# Mutations in a minibinder against a teleost C-type lectin domain-containing protein

The target was a C-type lectin domain-containing protein from Teleostei.

Target sequence: MMEEEPGDLPQLSPADEEGPPGEDLEPAAYMQEDMRPGWRWQSCGGVVISGRCYQFFRGPKKAADSEFFCQDNFPNGHLASVTSRFIHQQMMNLMAQNGGYTHTWIGGFNYLKTGRFLWLDGSHWGYADWLHGEPNNTAGVEDCVEILSNGKFNDMPCWDLRAFICSYPV

Starting binder sequence: MSEEEREEREERIFLRVLHETLRELRRERAERAAASGLGGRLSPEEENELDREQHREVWRRLEEAAREQ

Structure prediction before any mutation:
Amino acid sequence: MMEEEPGDLPQLSPADEEGPPGEDLEPAAYMQEDMRPGWRWQSCGGVVISGRCYQFFRGPKKAADSEFFCQDNFPNGHLASVTSRFIHQQMMNLMAQNGGYTHTWIGGFNYLKTGRFLWLDGSHWGYADWLHGEPNNTAGVEDCVEILSNGKFNDMPCWDLRAFICSYPV
Amino acid sequence: MSEEEREEREERIFLRVLHETLRELRRERAERAAASGLGGRLSPEEENELDREQHREVWRRLEEAAREQ
């Protein structure tokens, strides 16, 4: 299965929001190709934040299949970790631009059925913006995390079909 | 080793077990589909049954890893 076609990226988030510190935060529209011997270029079909491309795919796919798609198509690719309010807003922008705010898998997973979550890419779990009353682990099978059309996090059965966001280093 | 370091090590172990399990289950699903006689596809009923089976297997392996910590 080849890479999903990325959508156009007309405009990035409002100017007053900042990404995580410490890396080049230039939007994808400002990136320049850098051709060096032995080095490969990969353009981002979404937004670059702190050296990682975040890219929306319409799917639909089960959460595990979405993670495999990200891993199979991008070196060190995974379902996206949403680790700050800024990243969260950028994910909502991608959803709006490419999917009309359809519900969208991200890389959160409820391990050990205790309400403790991890990010599939190994990022530290800290930031979350749960829908009121969530996570509720309905019927003990809602282990995967989506962003709802209103931007809130929700836990859902991992076999449900959703759009998804991959992230990968660039 | 500090509590933070222990917790981080445990999380890395769980993450590894999860990814290994998902890859194995993907192979098993593909093998069942290839053997199905439906042109390499599972029926909707088989898909649903497998979803539940694989969910239980993921949790069984995560619980096993937890006991070994």

Every structure and every effect on binding described here was predicted by computation, not measured.

1. L18K put a charged side chain into the binder's first helix, where Leu18 had rested against target Phe109. The design ranked far worse than the start and was dropped. No reliable placement on the target emerged, so there were no new contacts to inspect. Most likely, lysine's charge was too costly to bury against an aromatic ring.

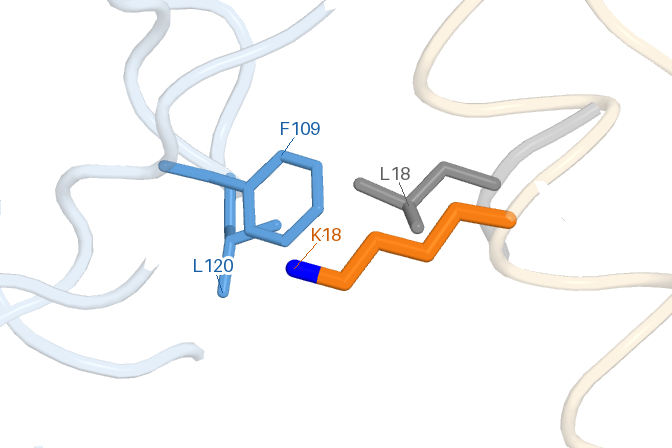
L18K overlaid on the earlier pose near target Phe109 and Leu120, with the old side chain gray, the new one orange and target residues blue. Each close-up shows one of several predicted models, with close polar atoms joined by dashes; a bond that most other predictions lack is treated as absent in the text.

2. V58L lengthened a side chain in the binder's second helix that had made no consistent contact with the target. Computed binding went up, and this became the best design so far. Leu58 just reached target Phe109. The extra carbon may have extended the hydrophobic interface, though with so light a contact, leucine's greater preference for helices could also have contributed.

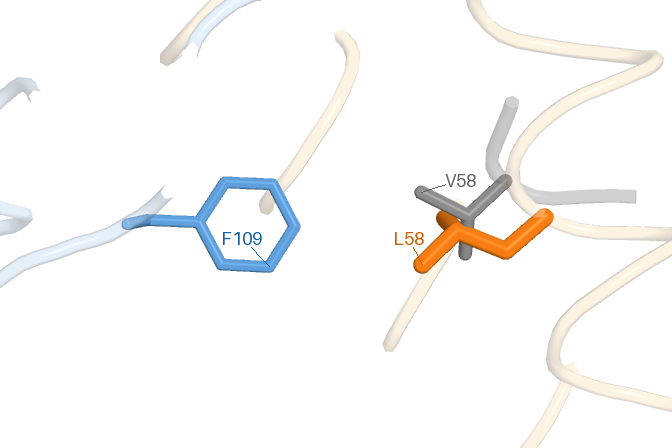
V58L beside target Phe109.

3. In the first helix, R26V replaced an arginine that lay against target Phe68 and formed a salt bridge with target Asp72. The mutation was predicted to impair binding severely and was not kept. Val26 still met Phe68, but the salt bridge was gone, and binder Glu11 came away from target Tyr111. A nonpolar, β-branched residue may have suited this partly polar helical site poorly, so the lost bridge need not have been the cause.

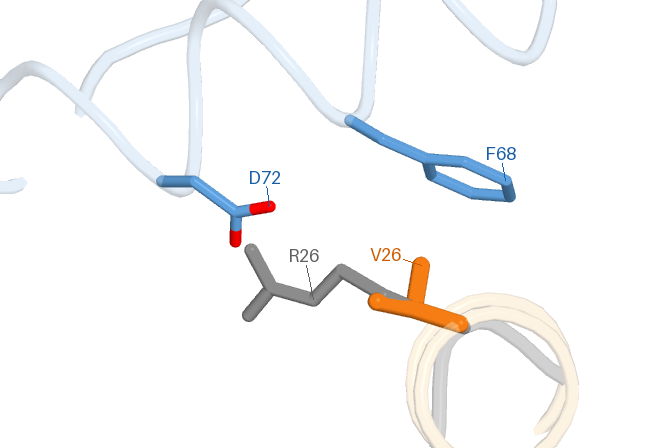
R26V with target Phe68 and Asp72, the old binder superimposed on the new pose.

4. L22S substituted a small polar residue for the first-helix leucine that also sat against target Phe68. This design ranked far worse than the best so far and was set aside. Its position on the target could not be modelled with confidence. Presumably serine was too short and too polar to cover the ring as leucine had.

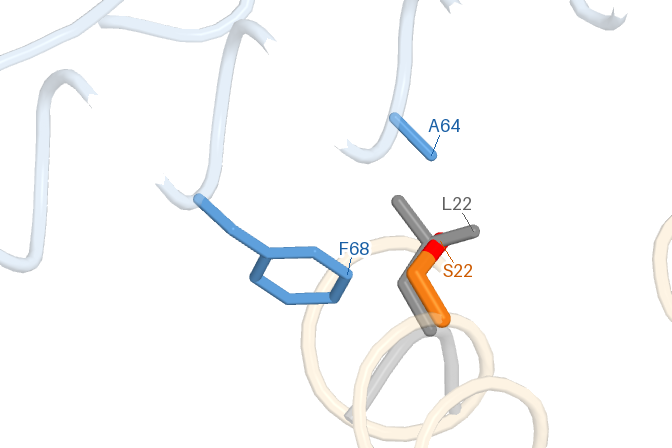
L22S overlaid on the earlier pose, with target Ala64 and Phe68.

5. F14L removed a first-helix aromatic ring that touched target Phe109, Tyr111, Leu112 and Leu118. Computed binding hardly moved, and the mutation was not adopted. Leu14 retained only Tyr111. Among other shifts, binder Leu18 gained target Leu120 and binder Leu58 settled against target Phe109, while binder Glu11 and His19 lost some packing. The ring's broad contacts were apparently replaceable.

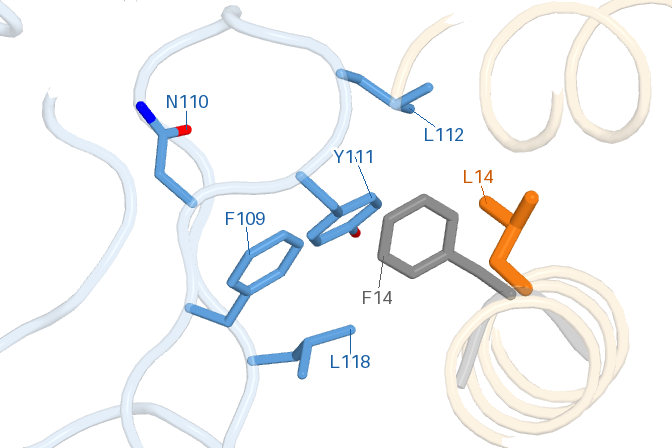
F14L among target Phe109, Tyr111, Leu112 and Leu118.

6. F14A cut the same phenylalanine, with its contacts across that hydrophobic patch, back to a methyl group. The design was predicted to bind better and became the best so far, now carrying F14A/V58L. Ala14 touched target Tyr111, binder Leu18 and Leu58 engaged target Leu120 and Phe109 respectively, and binder Glu10 picked up a salt bridge to target Arg116. Less bulk may have let the helices seat more comfortably. Leucine had produced similar repacking without a benefit, however, so the contacts explained the gain only partly.

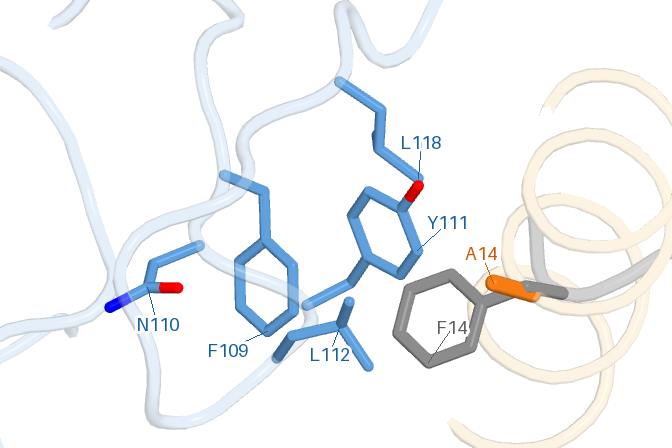
F14A with target Phe109, Tyr111, Leu112 and Leu118.

7. In the second helix, H55F changed a histidine that lay against target Val141 and Trp159 and hydrogen-bonded to target Asp143. Computed binding fell sharply, and histidine stayed. Phe55 contacted Trp159 and Asp143 but could offer no hydrogen bond. The likely penalty was a carboxylate left facing a nonpolar ring in place of its partner.

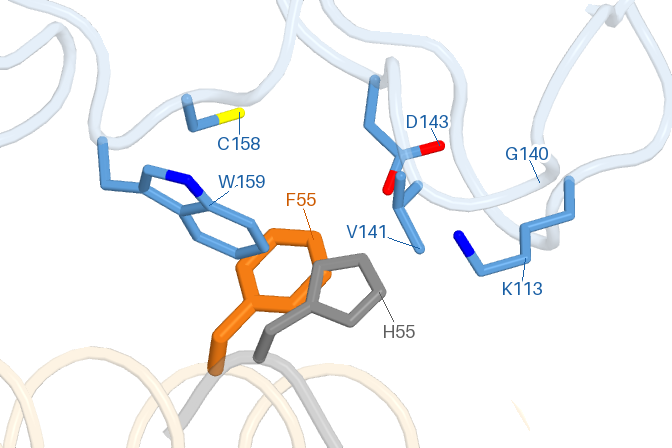
H55F near target Val141, Asp143 and Trp159.

8. H19R altered the first-helix histidine that leaned on target Leu120 and hydrogen-bonded to its backbone. The mutation was expected to hurt binding and was left out. Arg19 preserved the backbone bond but lost the packing, while binder Glu11 gained a hydrogen bond to target His124. A long, flexible side chain probably could not reproduce the fit of the compact ring.

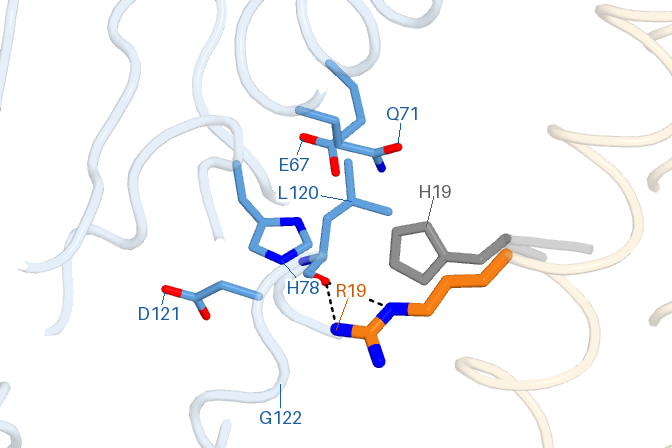
H19R with target Glu67, Gln71, His78 and Leu120.

9. R29Y exchanged a first-helix arginine whose positive charge sat close to that of target Lys62. The design ranked far worse than the best so far and was discarded. Tyr29 found no lasting contact with the target. Removing an apparent repulsion might have helped, and the contacts did not explain why the opposite happened.

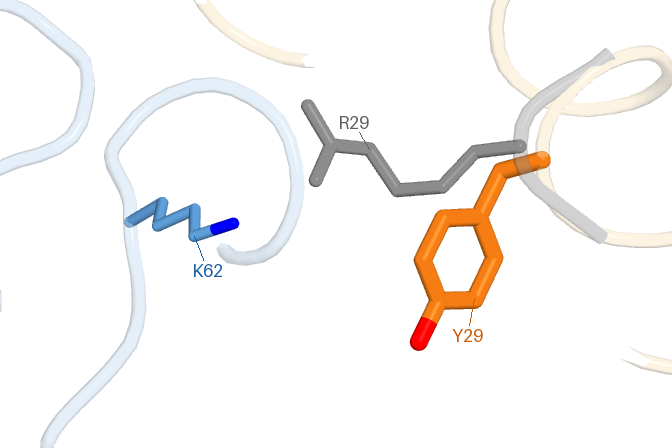
R29Y and target Lys62.

10. H19F placed a nonpolar ring where the binder's histidine both touched target Leu120 and bonded to its backbone. Predicted binding went down, so His19 remained. Phe19 contacted target Glu67, His78 and Leu120, but the hydrogen bond disappeared. Binder Leu18 and Leu58 also lost target Leu120 and Phe109 respectively, although binder Leu22 and Arg23 gained packing. The larger ring may have shifted the binder, trading useful contacts for less useful ones.

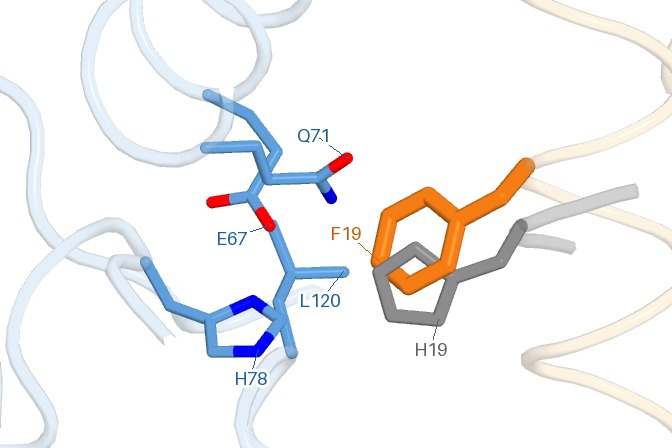
H19F among target Glu67, Gln71, His78 and Leu120.

11. D51M removed a second-helix carboxylate that paired with target Lys62 and lay against target Trp159. This design was predicted to bind much worse and went no further. Met51 touched both residues without forming a salt bridge, and binder Arg52 lost its contact with Trp159. That suggested that Lys62 needed a countercharge here, which hydrophobic contact could not replace.

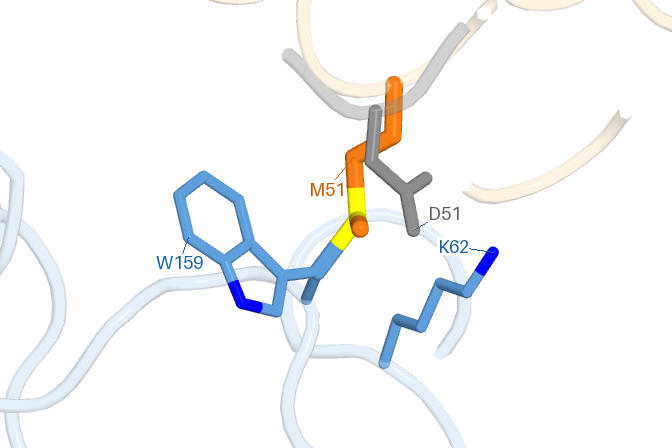
D51M beside target Lys62 and Trp159.

12. R29W put an indole in place of the binder arginine next to target Lys62. It ranked worse than the best design so far, and arginine was retained. Trp29 only grazed Lys62, and the salt bridge from binder Glu47 to that lysine was lost. Since tyrosine had also been unfavorable, bulky aromatics may have fitted poorly in this charged neighborhood, or arginine may have helped stabilize the binder itself.

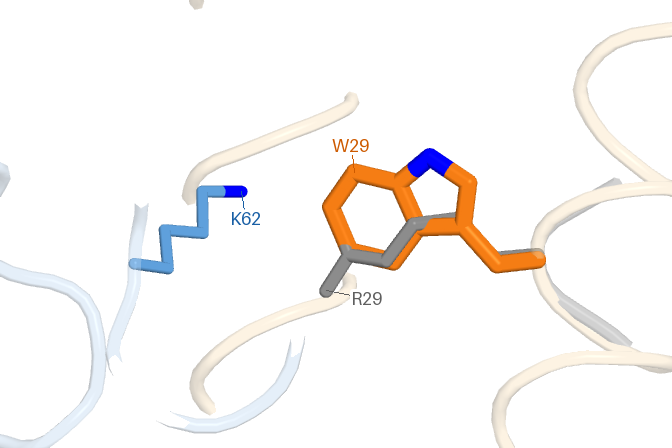
R29W near target Lys62.

13. E63Q neutralized a second-helix glutamate that formed a salt bridge with target Lys113. Computed binding was essentially unchanged, and the mutation was not taken forward. Gln63 had no persistent target partner, and binder Trp59 lost its contacts with target Asn110 and Asp143. Evidently neither the bridge nor those tryptophan contacts contributed much on balance.

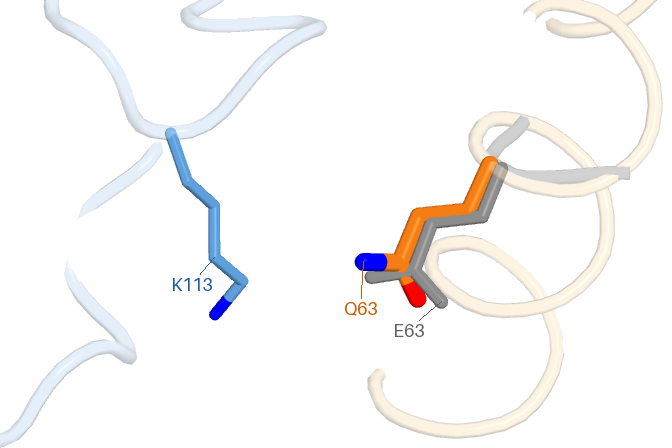
E63Q and target Lys113.

14. H55W enlarged the binder ring that hydrogen-bonded to target Asp143 and touched target Val141 and Trp159. The mutation was expected to hurt binding badly and was rejected. Trp55 reached target Phe109, Cys158 and Trp159, but made no bond to Asp143. As with phenylalanine, aromatic contact seemed unable to compensate for losing histidine's well-placed polar nitrogen.

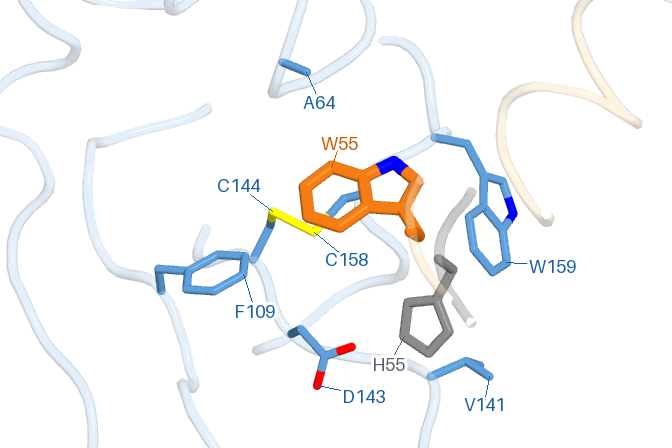
H55W with target Phe109, Asp143, Cys158 and Trp159.

15. W59K replaced a second-helix tryptophan that spread across target Asn110, Tyr111, Leu112 and Lys113 and hydrogen-bonded to target Asp143. The change was predicted to improve binding and joined F14A/V58L in the best design so far. Lys59 formed a salt bridge with Asp143 and a hydrogen bond to the Asn110 backbone. Binder His55 exchanged target Val141 for packing against Phe109 and Asp143, and binder Leu62 reached target Tyr111. Lysine probably complemented the acid and the backbone better, while its slimmer shape let neighboring residues approach.

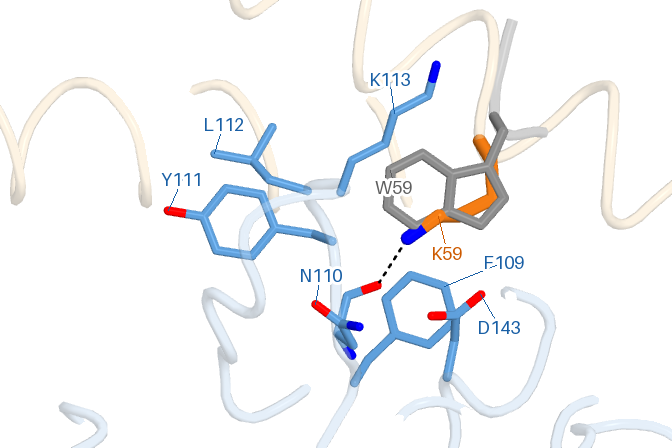
W59K among target Asn110, Tyr111, Leu112, Lys113 and Asp143.

16. L58V restored the binder's starting valine where leucine now rested on target Phe109. The design ranked about level with the best so far, so Leu58 was kept. Val58 also contacted Phe109, which it had not done steadily at the start. With Ala14 and Lys59 present, the helix may have sat so that leucine's extra reach no longer mattered.

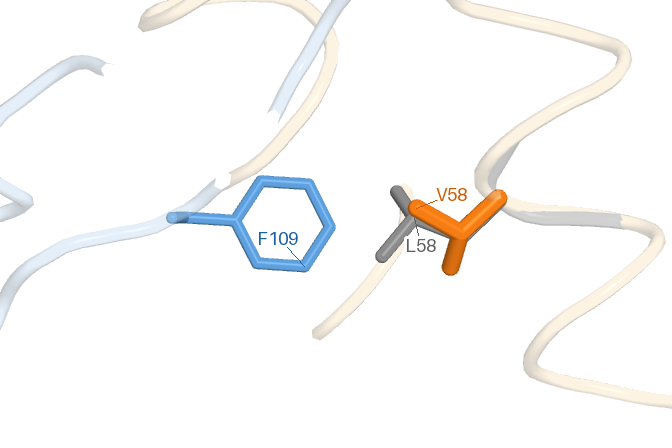
L58V beside target Phe109.

17. H19I introduced a branched aliphatic residue in place of the binder histidine that held target Leu120 through packing and a backbone hydrogen bond. The design was predicted to bind worse and was dropped. Ile19 merely brushed target Gln71 and Leu120, with no hydrogen bond. Together with arginine and phenylalanine, this suggested that the site favored a residue able to pack and bond at once.

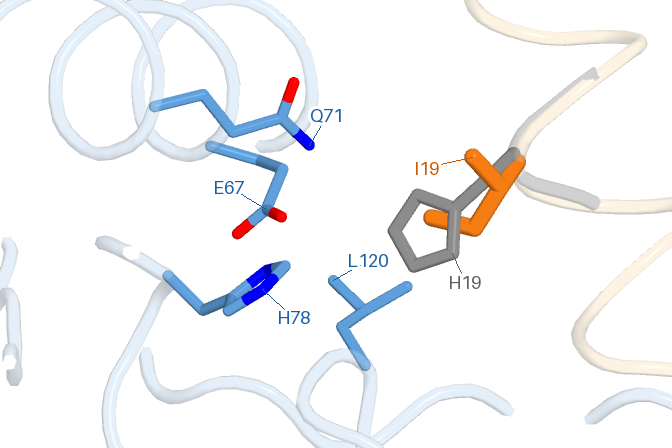
H19I with target Glu67, Gln71, His78 and Leu120.

18. R26D reversed the charge of the binder arginine that touched target Phe68 and paired with target Asp72. Computed binding stayed about the same, and Arg26 was retained. Asp26 still met Phe68, but lost the bridge and sat near the like charge of target Asp65. New contacts may have compensated, as binder Arg23, Leu15 and Glu7 engaged target Phe68, Leu118 and Arg116 respectively. The bridge thus looked dispensable here, and valine's earlier penalty may have reflected its shape, its lack of polarity or the different background.

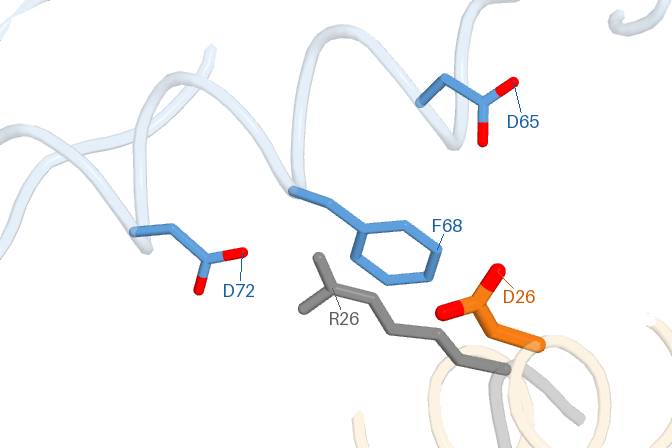
R26D near target Asp65, Phe68 and Asp72.

19. E11V removed a first-helix glutamate that formed a salt bridge with target Arg116. The ranking showed no real change, and the mutation was not adopted. Val11 lightly touched target Tyr111 and Leu118, and binder Leu15 regained its contact with Leu118. The bridge may have been worth little because binder Glu10 could pair with the same arginine.

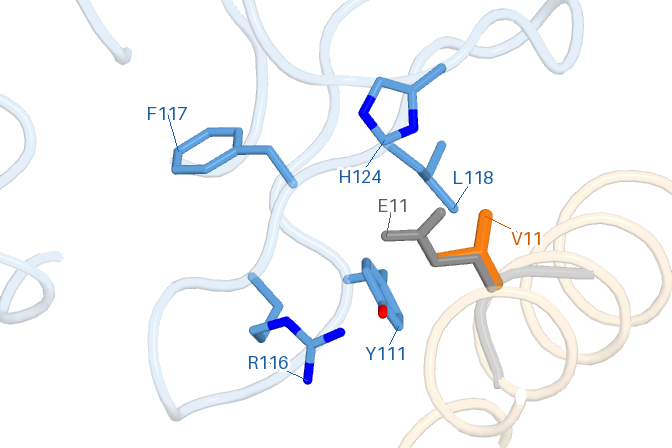
E11V with target Tyr111, Arg116 and Leu118.

The best design overall was design 15, carrying F14A/V58L/W59K. It ranked far better than the start, and its interface was predicted with confidence.

Final binder sequence: MSEEEREEREERIALRVLHETLRELRRERAERAAASGLGGRLSPEEENELDREQHRELKRRLEEAAREQ

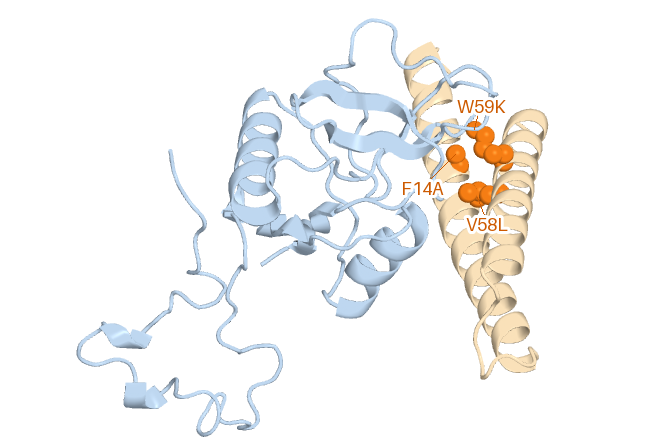
The whole final complex, with the target pale blue, the binder pale orange and the side chains that differ from the start as orange spheres.

Taken together, the predictions favored a binder with hydrophobic side chains over the target's exposed aromatic rings and a few precisely placed polar groups. On the first helix, that meant Leu18 against target Phe109 and Leu120, Leu22 against target Phe68, and His19 both touching target Leu120 and bonding to its backbone. Alanine was preferred to larger residues at binder position 14. On the second helix, the predictions favored Asp51 opposite target Lys62, with His55 and Lys59 both engaging target Asp143. Leucine helped at binder position 58, although valine served about as well once Ala14 and Lys59 were present.

The changes to avoid, by these predictions, were a charge at binder position 18, a small polar residue at 22, valine at 26, aromatics at 29, loss of the acid at 51, and any of the tested replacements for the histidines at 19 and 55. The salt bridges from binder positions 11, 26 and 63 could each be given up in at least one design with little change in computed binding. Touching more of the target was a poor guide in itself, since the large aromatics at binder positions 14 and 59 both ranked below smaller replacements.